Biochemist: The target is the UPF0102 protein GX755_04720 from Bacillota: MKDKMKDKRKQTGQLGEEIALAYLLDQGYRLLTRNYQCSLGEVDLIVAKQDTLVFVEVRTRHGVRYGSPEESVSRTKRDRVRRVAQYYLKSYSNKDVPIRFDVVGIALGSQNEVVKLNHIQGAF

The starting binder is a nanobody, numbered sequentially rather than by an antibody scheme: EVQLVESGGGLVQAGGFLRLSCELRGSISSIAPIAWFRQAPGKEREFVAGMLVLPYYAEFVKGRFTISRDNAKSTVYLQMSSLKPEDTAIYFCARISFDRPSWRPDGAEYWGRGTQVTVSS

Structure prediction before any mutation:
Amino acid sequence: MKDKMKDKRKQTGQLGEEIALAYLLDQGYRLLTRNYQCSLGEVDLIVAKQDTLVFVEVRTRHGVRYGSPEESVSRTKRDRVRRVAQYYLKSYSNKDVPIRFDVVGIALGSQNEVVKLNHIQGAF
Amino acid sequence: EVQLVESGGGLVQAGGFLRLSCELRGSISSIAPIAWFRQAPGKEREFVAGMLVLPYYAEFVKGRFTISRDNAKSTVYLQMSSLKPEDTAIYFCARISFDRPSWRPDGAEYWGRGTQVTVSS
Repeated sequence: MKDKMKDKRKQTGQLGEEIALAYLLDQGYRLLTRNYQCSLGEVDLIVAKQDTLVFVEVRTRHGVRYGSPEESVSRTKRDRVRRVAQYYLKSYSNKDVPIRFDVVGIALGSQNEVVKLNHIQGAF
Repeated sequence: EVQLVESGGGLVQAGGFLRLSCELRGSISSIAPIAWFRQAPGKEREFVAGMLVLPYYAEFVKGRFTISRDNAKSTVYLQMSSLKPEDTAIYFCARISFDRPSWRPDGAEYWGRGTQVTVSS
């Protein structure tokens, strides 16, 4: 039972990442890397629009209650994403590229339909 | 400019098949969320099927229709089978808002001109 609950949360997160990516591509972003991992942590999506490099945290949940999925990314998670970004930039061709950290919050209904999507640019 | 172009409508006998196509042209993304609606004479437009990431169907569809997409061709399809005379309507495709998706006509940002489907008994 507990393992099945963890598997469902993983599947929900994967669906949310697919939805967020589809949304970002629709908005004119280009995908650079998804599920980027290094020794310092992980970032869900790395995308670009024009000359800006954007590191995206995707938050997904069922329902549309108070505490929307985009409202807070913990201080610890924000710090990890910033460190991962600096690590990513070590190999990036333009060291002076503007960077931005975004959150995409997704609320799903009981049939996994999108009820609401909120894109917070420059969330941290 | 955004353009949605429906095709594939026609006259078919009850129990028959049709495949409708919705080509996404202009400045609309090939992965844009698309829905099919239909409008019979004297009735309001009603949702038939939609494709954001996963397919969604109106209850009356009952497995008779399948929505799919080919992003390389910027086209969304509605495969219709087991057609009934009550399926007779003008079928429209529409681009749906990503951030507040609604499977109702007021959730549509852009509409095609429609394609007529007529099912004879």

Where does it sit?

Structural biologist: All structures and outcomes here are predictions; none of these binders has been made or assayed. The nanobody covers a target helix running through Leu15 and Asp26, plus a neighboring loop and strand from Asn112 to Leu117. CDR1 meets the helix, while CDR2 and CDR3 reach both regions.

Biochemist: The first trial is Tyr56Lys, in CDR2. Does it bind more tightly or more loosely than the starting design?

Structural biologist: Far more loosely, by prediction. The tyrosine rests against target Asn112 and Glu113 and hydrogen-bonds to their backbone. With lysine, no reliable pose emerges, so a flexible, charged chain is probably a poor substitute for the ring. The starting design remains the current lead.

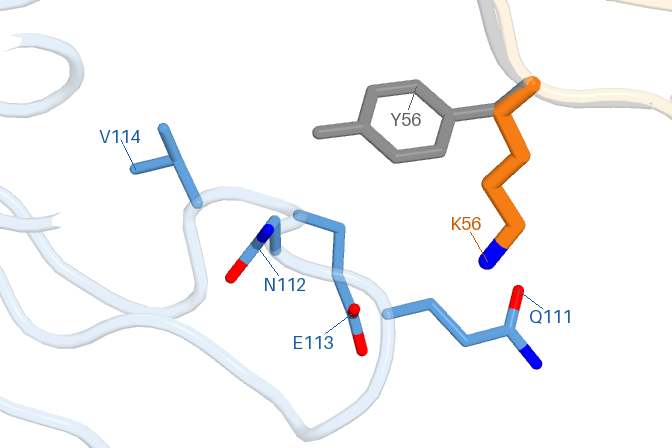
Tyr56Lys on the earlier pose, with the old side chain gray, the new one orange, and target Gln111, Asn112, Glu113 and Val114 blue. Each close-up shows one of several predicted models, with close polar atoms joined by dashes; the text goes by what most predictions agree on, which may be fewer bonds.

Biochemist: Suppose the current lead acquires Val53Ala, Ser97Asn and Arg100Ser. Which way does binding move?

Structural biologist: Sharply downward, the predictions say, leaving the pose uncertain. Of these binder residues, only Val53 has a steady contact, with target Ile19. Trimming it may cost hydrophobic packing, but the CDR3 changes could also matter.

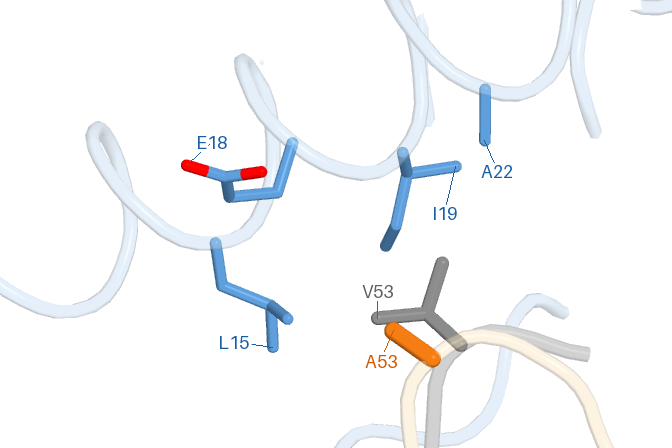
Val53Ala on the earlier pose, with target Leu15, Glu18, Ile19 and Ala22.

Biochemist: True or false: with Phe98Asn, the binder no longer binds as well as the current lead.

Structural biologist: True, it is predicted to bind far less well. Phe98 in CDR3 lies against target Ala22, Tyr23, Asp26 and Leu117, bridging helix and strand. The variant cannot be placed reliably, plausibly because a small polar amide cannot cover that surface.

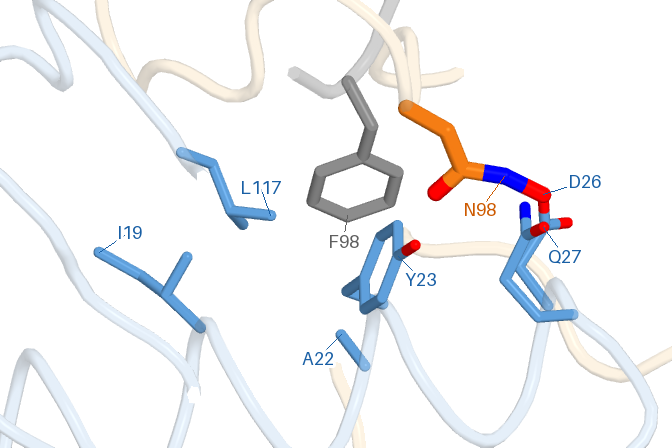
Phe98Asn, with target Ala22, Tyr23, Asp26 and Leu117.

Biochemist: Does Pro101Arg tighten or loosen binding?

Structural biologist: It loosens predicted binding greatly. Pro101 in CDR3 sits against target Val114, and the arginine variant has no dependable pose. A long, charged side chain presumably suits that nonpolar neighbor poorly.

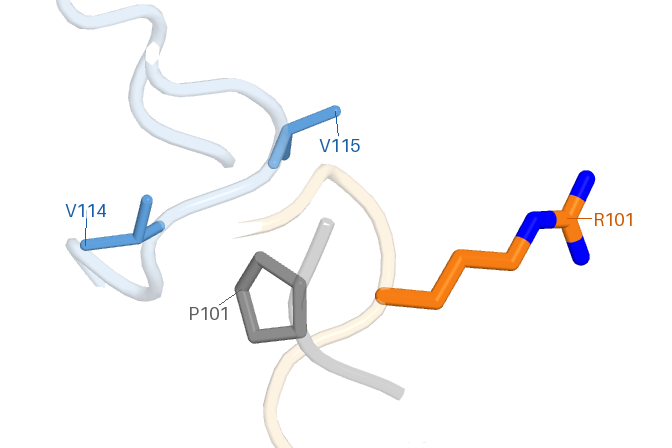
Pro101Arg, with target Val114 and Val115.

Biochemist: If the current lead takes Leu54Met, where does binding go?

Structural biologist: Far downward, as modelled. Leu54 in CDR2 touches target Leu15, whereas methionine leaves the binder's placement in doubt. Both are hydrophobic, so that contact alone does not explain such a large loss.

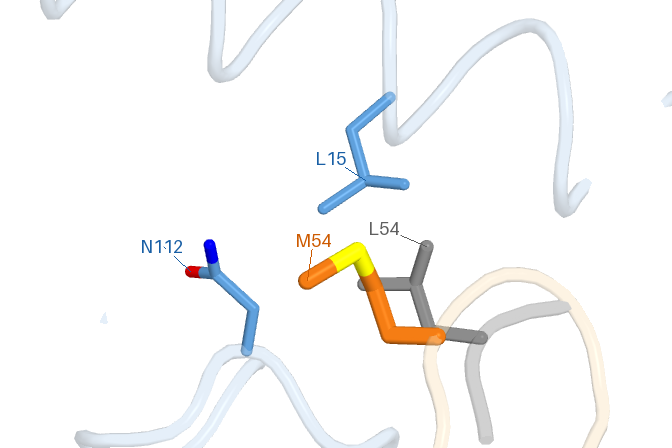
Leu54Met, with target Leu15 and Asn112.

Biochemist: True or false: Tyr56Asn with Phe98Gln falls short of the current lead.

Structural biologist: True, computed binding is much weaker. Amides replace both the ring against the target's Asn112 loop and the ring between its helix and strand, and no convincing pose remains. Lost aromatic packing is a likely cause, though the changes cannot be weighed separately.

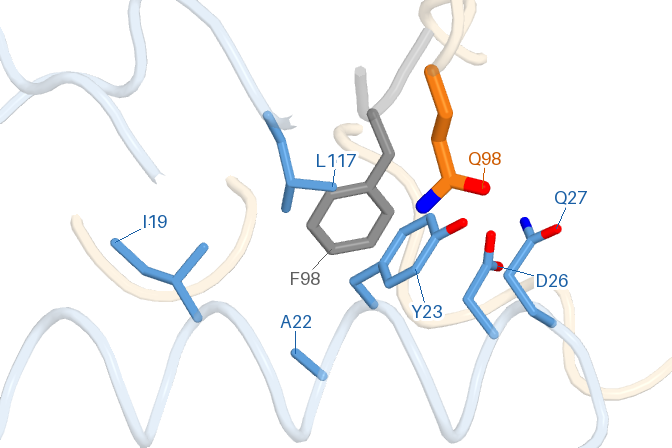
Phe98Gln on the earlier pose, with target Ala22, Tyr23, Asp26 and Leu117.

Biochemist: Is binding tighter or looser with Arg95His and Phe98Ile?

Structural biologist: It is expected to be much looser. Binder Arg95 forms a salt bridge with target Asp26, which a shorter, mostly neutral histidine is unlikely to keep. Isoleucine is hydrophobic but lacks the flat face of Phe98. Either could explain why this variant finds no clear pose.

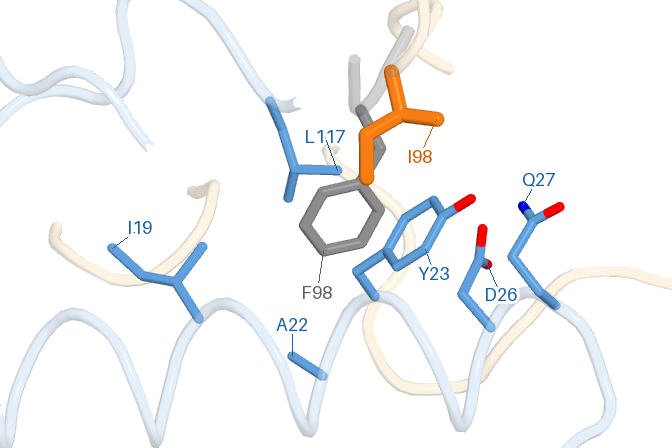
Phe98Ile on the earlier pose, with target Ala22, Tyr23, Asp26 and Leu117.

Biochemist: Imagine adding Asp99His and Pro101Phe. Which direction does binding move?

Structural biologist: Upward, by prediction, and this becomes the current lead. His99 packs against target Leu117, where Asp99 has a backbone hydrogen bond. Phe101 keeps the contact with target Val114, adds a backbone-to-backbone hydrogen bond there, and reaches target Ile19. The larger ring plausibly links those hydrophobic residues, though this trial cannot divide the credit.

The pose also shifts. Binder Leu52 moves from target Val114 to Glu18, binder Val53 moves from target Ile19 to Leu21 and Ala22, and binder Ile31 leaves Ala22.

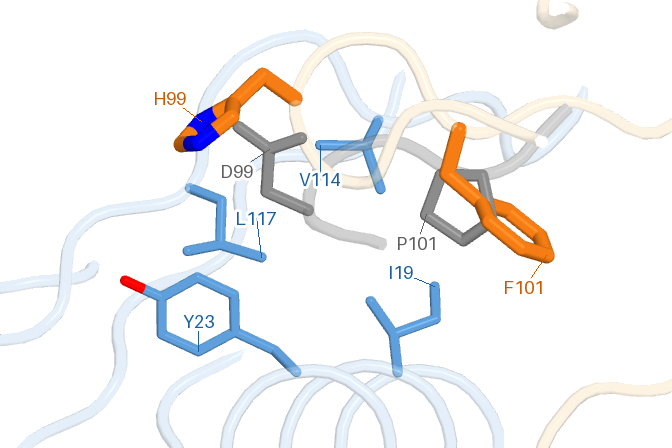
Pro101Phe and Asp99His, with the old binder laid onto the new pose beside target Ile19, Tyr23, Val114 and Leu117.

Biochemist: True or false: with Tyr56His, it binds less well than the current lead.

Structural biologist: True, modelled binding weakens. Tyr56 now only grazes target Leu15 and Glu18, while histidine settles against target Glu113 in a shifted pose. Binder Val53 trades target Leu21 and Ala22 for Leu15 and Ile19, binder Leu52 loses Glu18, and binder Ile31 regains Ala22. This partly undoes the previous rearrangement, which may account for the loss.

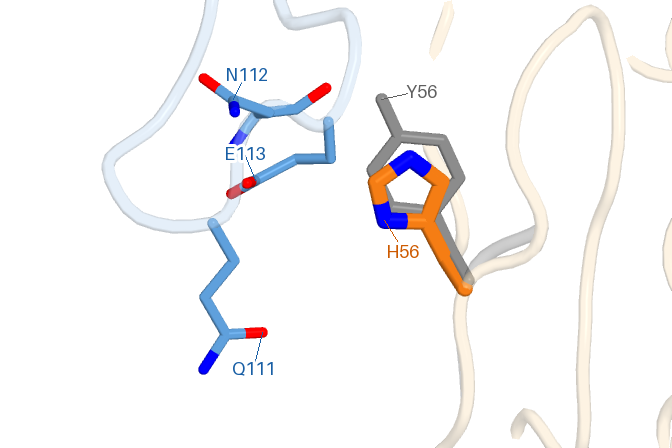
Tyr56His, with the old binder laid onto the new pose beside target Gln111, Asn112 and Glu113.

Biochemist: Does the Leu54Ser variant hold the target more tightly or more loosely?

Structural biologist: More tightly, as computed, so serine is carried forward. In this pose, Leu54 leans on target Glu18 and hydrogen-bonds to it through the backbone. Serine keeps that bond and adds its own. A small hydroxyl probably suits the carboxylate better than a greasy side chain does.

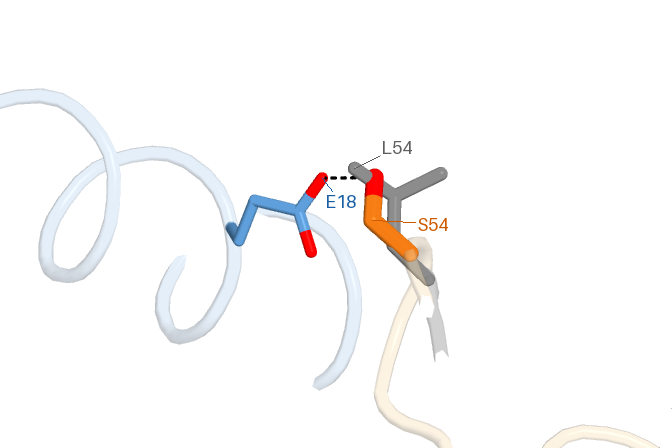
Leu54Ser, with target Glu18.

Biochemist: If the current lead gains Leu52Tyr and Phe101Tyr, which way does binding go?

Structural biologist: Steeply downward in the predictions, with no trustworthy pose. Binder Leu52 fits against target Glu18, Ile19 and Ala22, and binder Phe101 against Ile19 and Val114. Extra bulk or hydroxyl groups may fit badly around Ile19, but either change could be responsible.

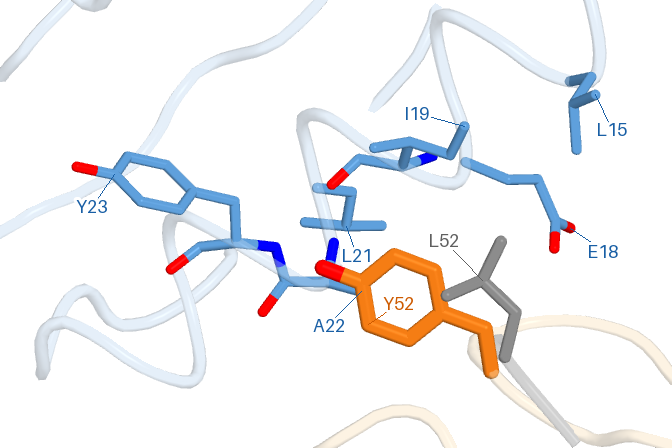
Leu52Tyr on the earlier pose, with target Glu18, Ile19 and Ala22.

Biochemist: True or false: Phe101Asn no longer matches the current lead.

Structural biologist: True, its predicted binding is far weaker. Asparagine keeps the backbone hydrogen bond to target Val114 but loses the packing against Ile19 and Val114, suggesting that the nonpolar side chain is what counts. The pose shifts too: binder Leu52 and Val53 let go of target Glu18, and Val53 swaps target Leu21 for Ile19. New contacts from binder Tyr56 to target Gln111 and binder His99 to target Tyr23 do not compensate.

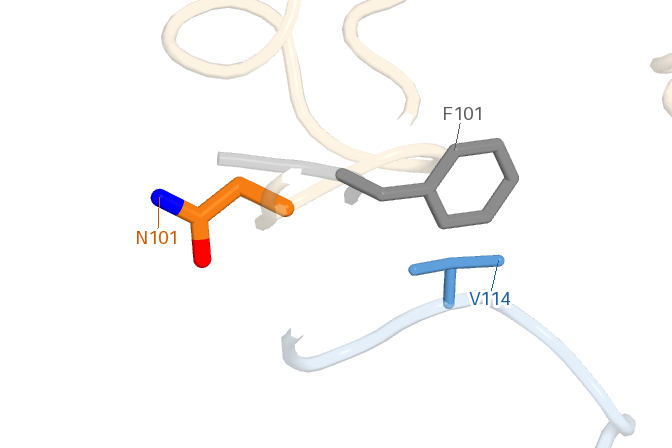
Phe101Asn, with the old binder laid onto the new pose beside target Val114.

Biochemist: With Ser102Gly and Arg104Ser, is binding tighter or looser?

Structural biologist: Far looser, as modelled. Binder position 102 only brushes target Glu113 either way. Arg104 hydrogen-bonds to target Gln111, whereas serine there makes no lasting contact. The lost bond may matter, and glycine may also make CDR3 floppier.

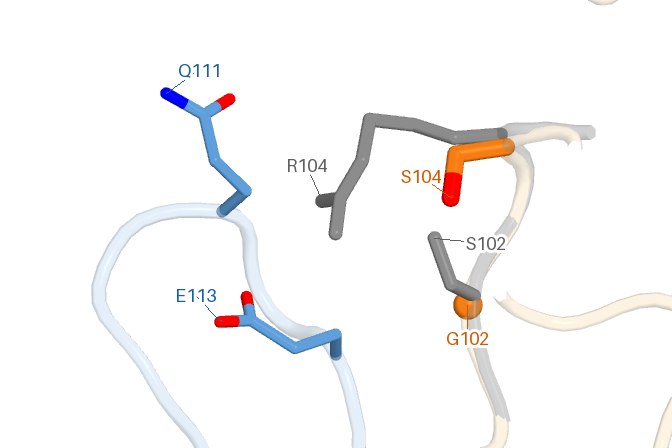
Arg104Ser and Ser102Gly, with target Gln111 and Glu113.

Biochemist: Suppose Ile31Tyr, Asp106Gly and Glu109Asp come in together. Where does binding move?

Structural biologist: Upward, the predictions say, and all three join the current lead. Ile31 in CDR1 touches target Leu25; tyrosine covers both Leu25 and Asp26, and binder Ser29 gains a hydrogen bond to Asp26. The broader ring may suit this end of the helix. Binder positions 106 and 109 have no steady target contact before or after, but could help by reshaping CDR3.

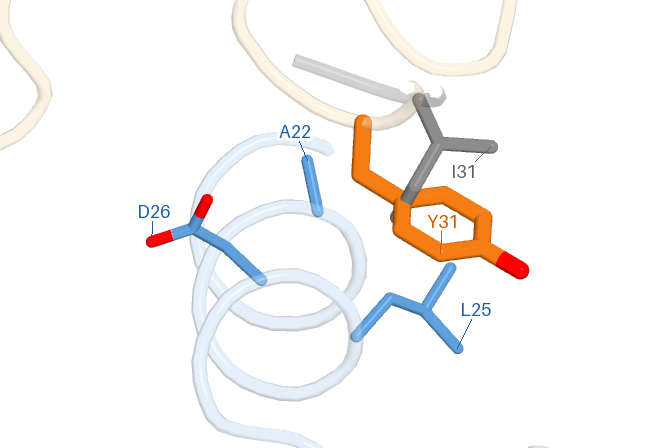
Ile31Tyr, with target Ala22, Leu25 and Asp26.

Biochemist: True or false: with Tyr56Leu, binding falls below that of the current lead.

Structural biologist: True, it is expected to bind less well. Tyr56 now rests on target Leu15, while leucine makes no steady contact, perhaps because it lacks the reach. Binder Ser29 gains packing against target Asp26, but that is not enough, and tyrosine stays.

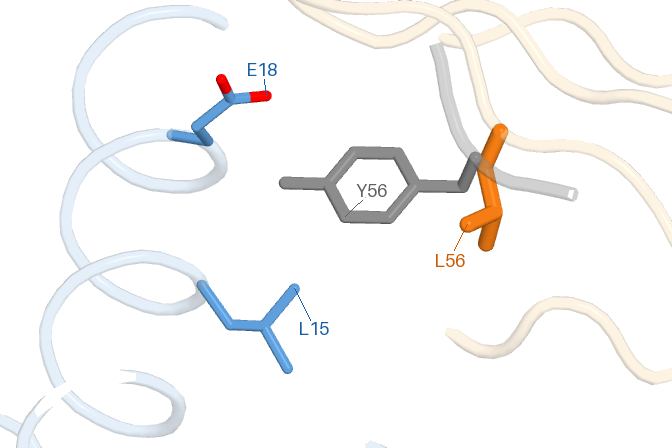
Tyr56Leu, with target Leu15 and Glu18.

Biochemist: Which design is best overall?

Structural biologist: The one carrying Ile31Tyr, Leu54Ser, Asp99His, Pro101Phe, Asp106Gly and Glu109Asp. It is predicted to bind far better than the start, with a confidently modelled interface: EVQLVESGGGLVQAGGFLRLSCELRGSISSYAPIAWFRQAPGKEREFVAGMLVSPYYAEFVKGRFTISRDNAKSTVYLQMSSLKPEDTAIYFCARISFHRFSWRPGGADYWGRGTQVTVSS

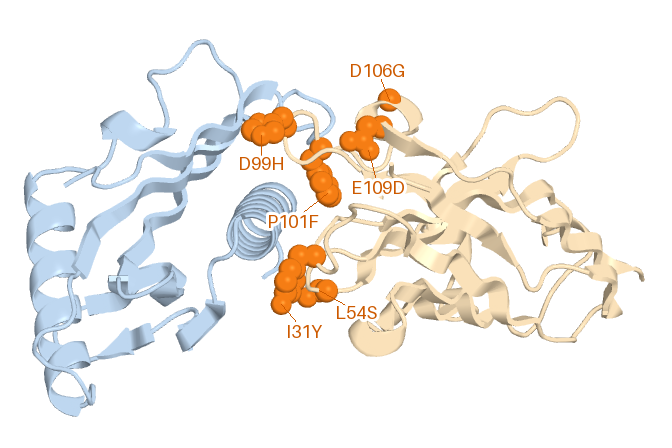
The final complex, with the target pale blue, the binder pale orange, and side chains that differ from the start as orange spheres.

Biochemist: What does this target want from a binder?

Structural biologist: The predictions favor a hydrophobic center, with binder Phe98 against target Ala22, Tyr23 and Asp26, and binder Phe101 spanning target Ile19 and Val114. Beside them, the binder's aliphatic Leu52 and Val53 cover the helix, and its Tyr56 outperforms every replacement tried.

Around that center, they favor polar partners, most clearly a small hydrogen-bonding side chain at binder position 54 for target Glu18. Binder Tyr31 over target Leu25 and Asp26, and binder Arg104 reaching target Gln111, also look useful, though that evidence comes from combined changes. The predictions disfavor small polar residues in place of either phenylalanine and arginine at 101, and they advise against putting tyrosines at 52 and 101 together.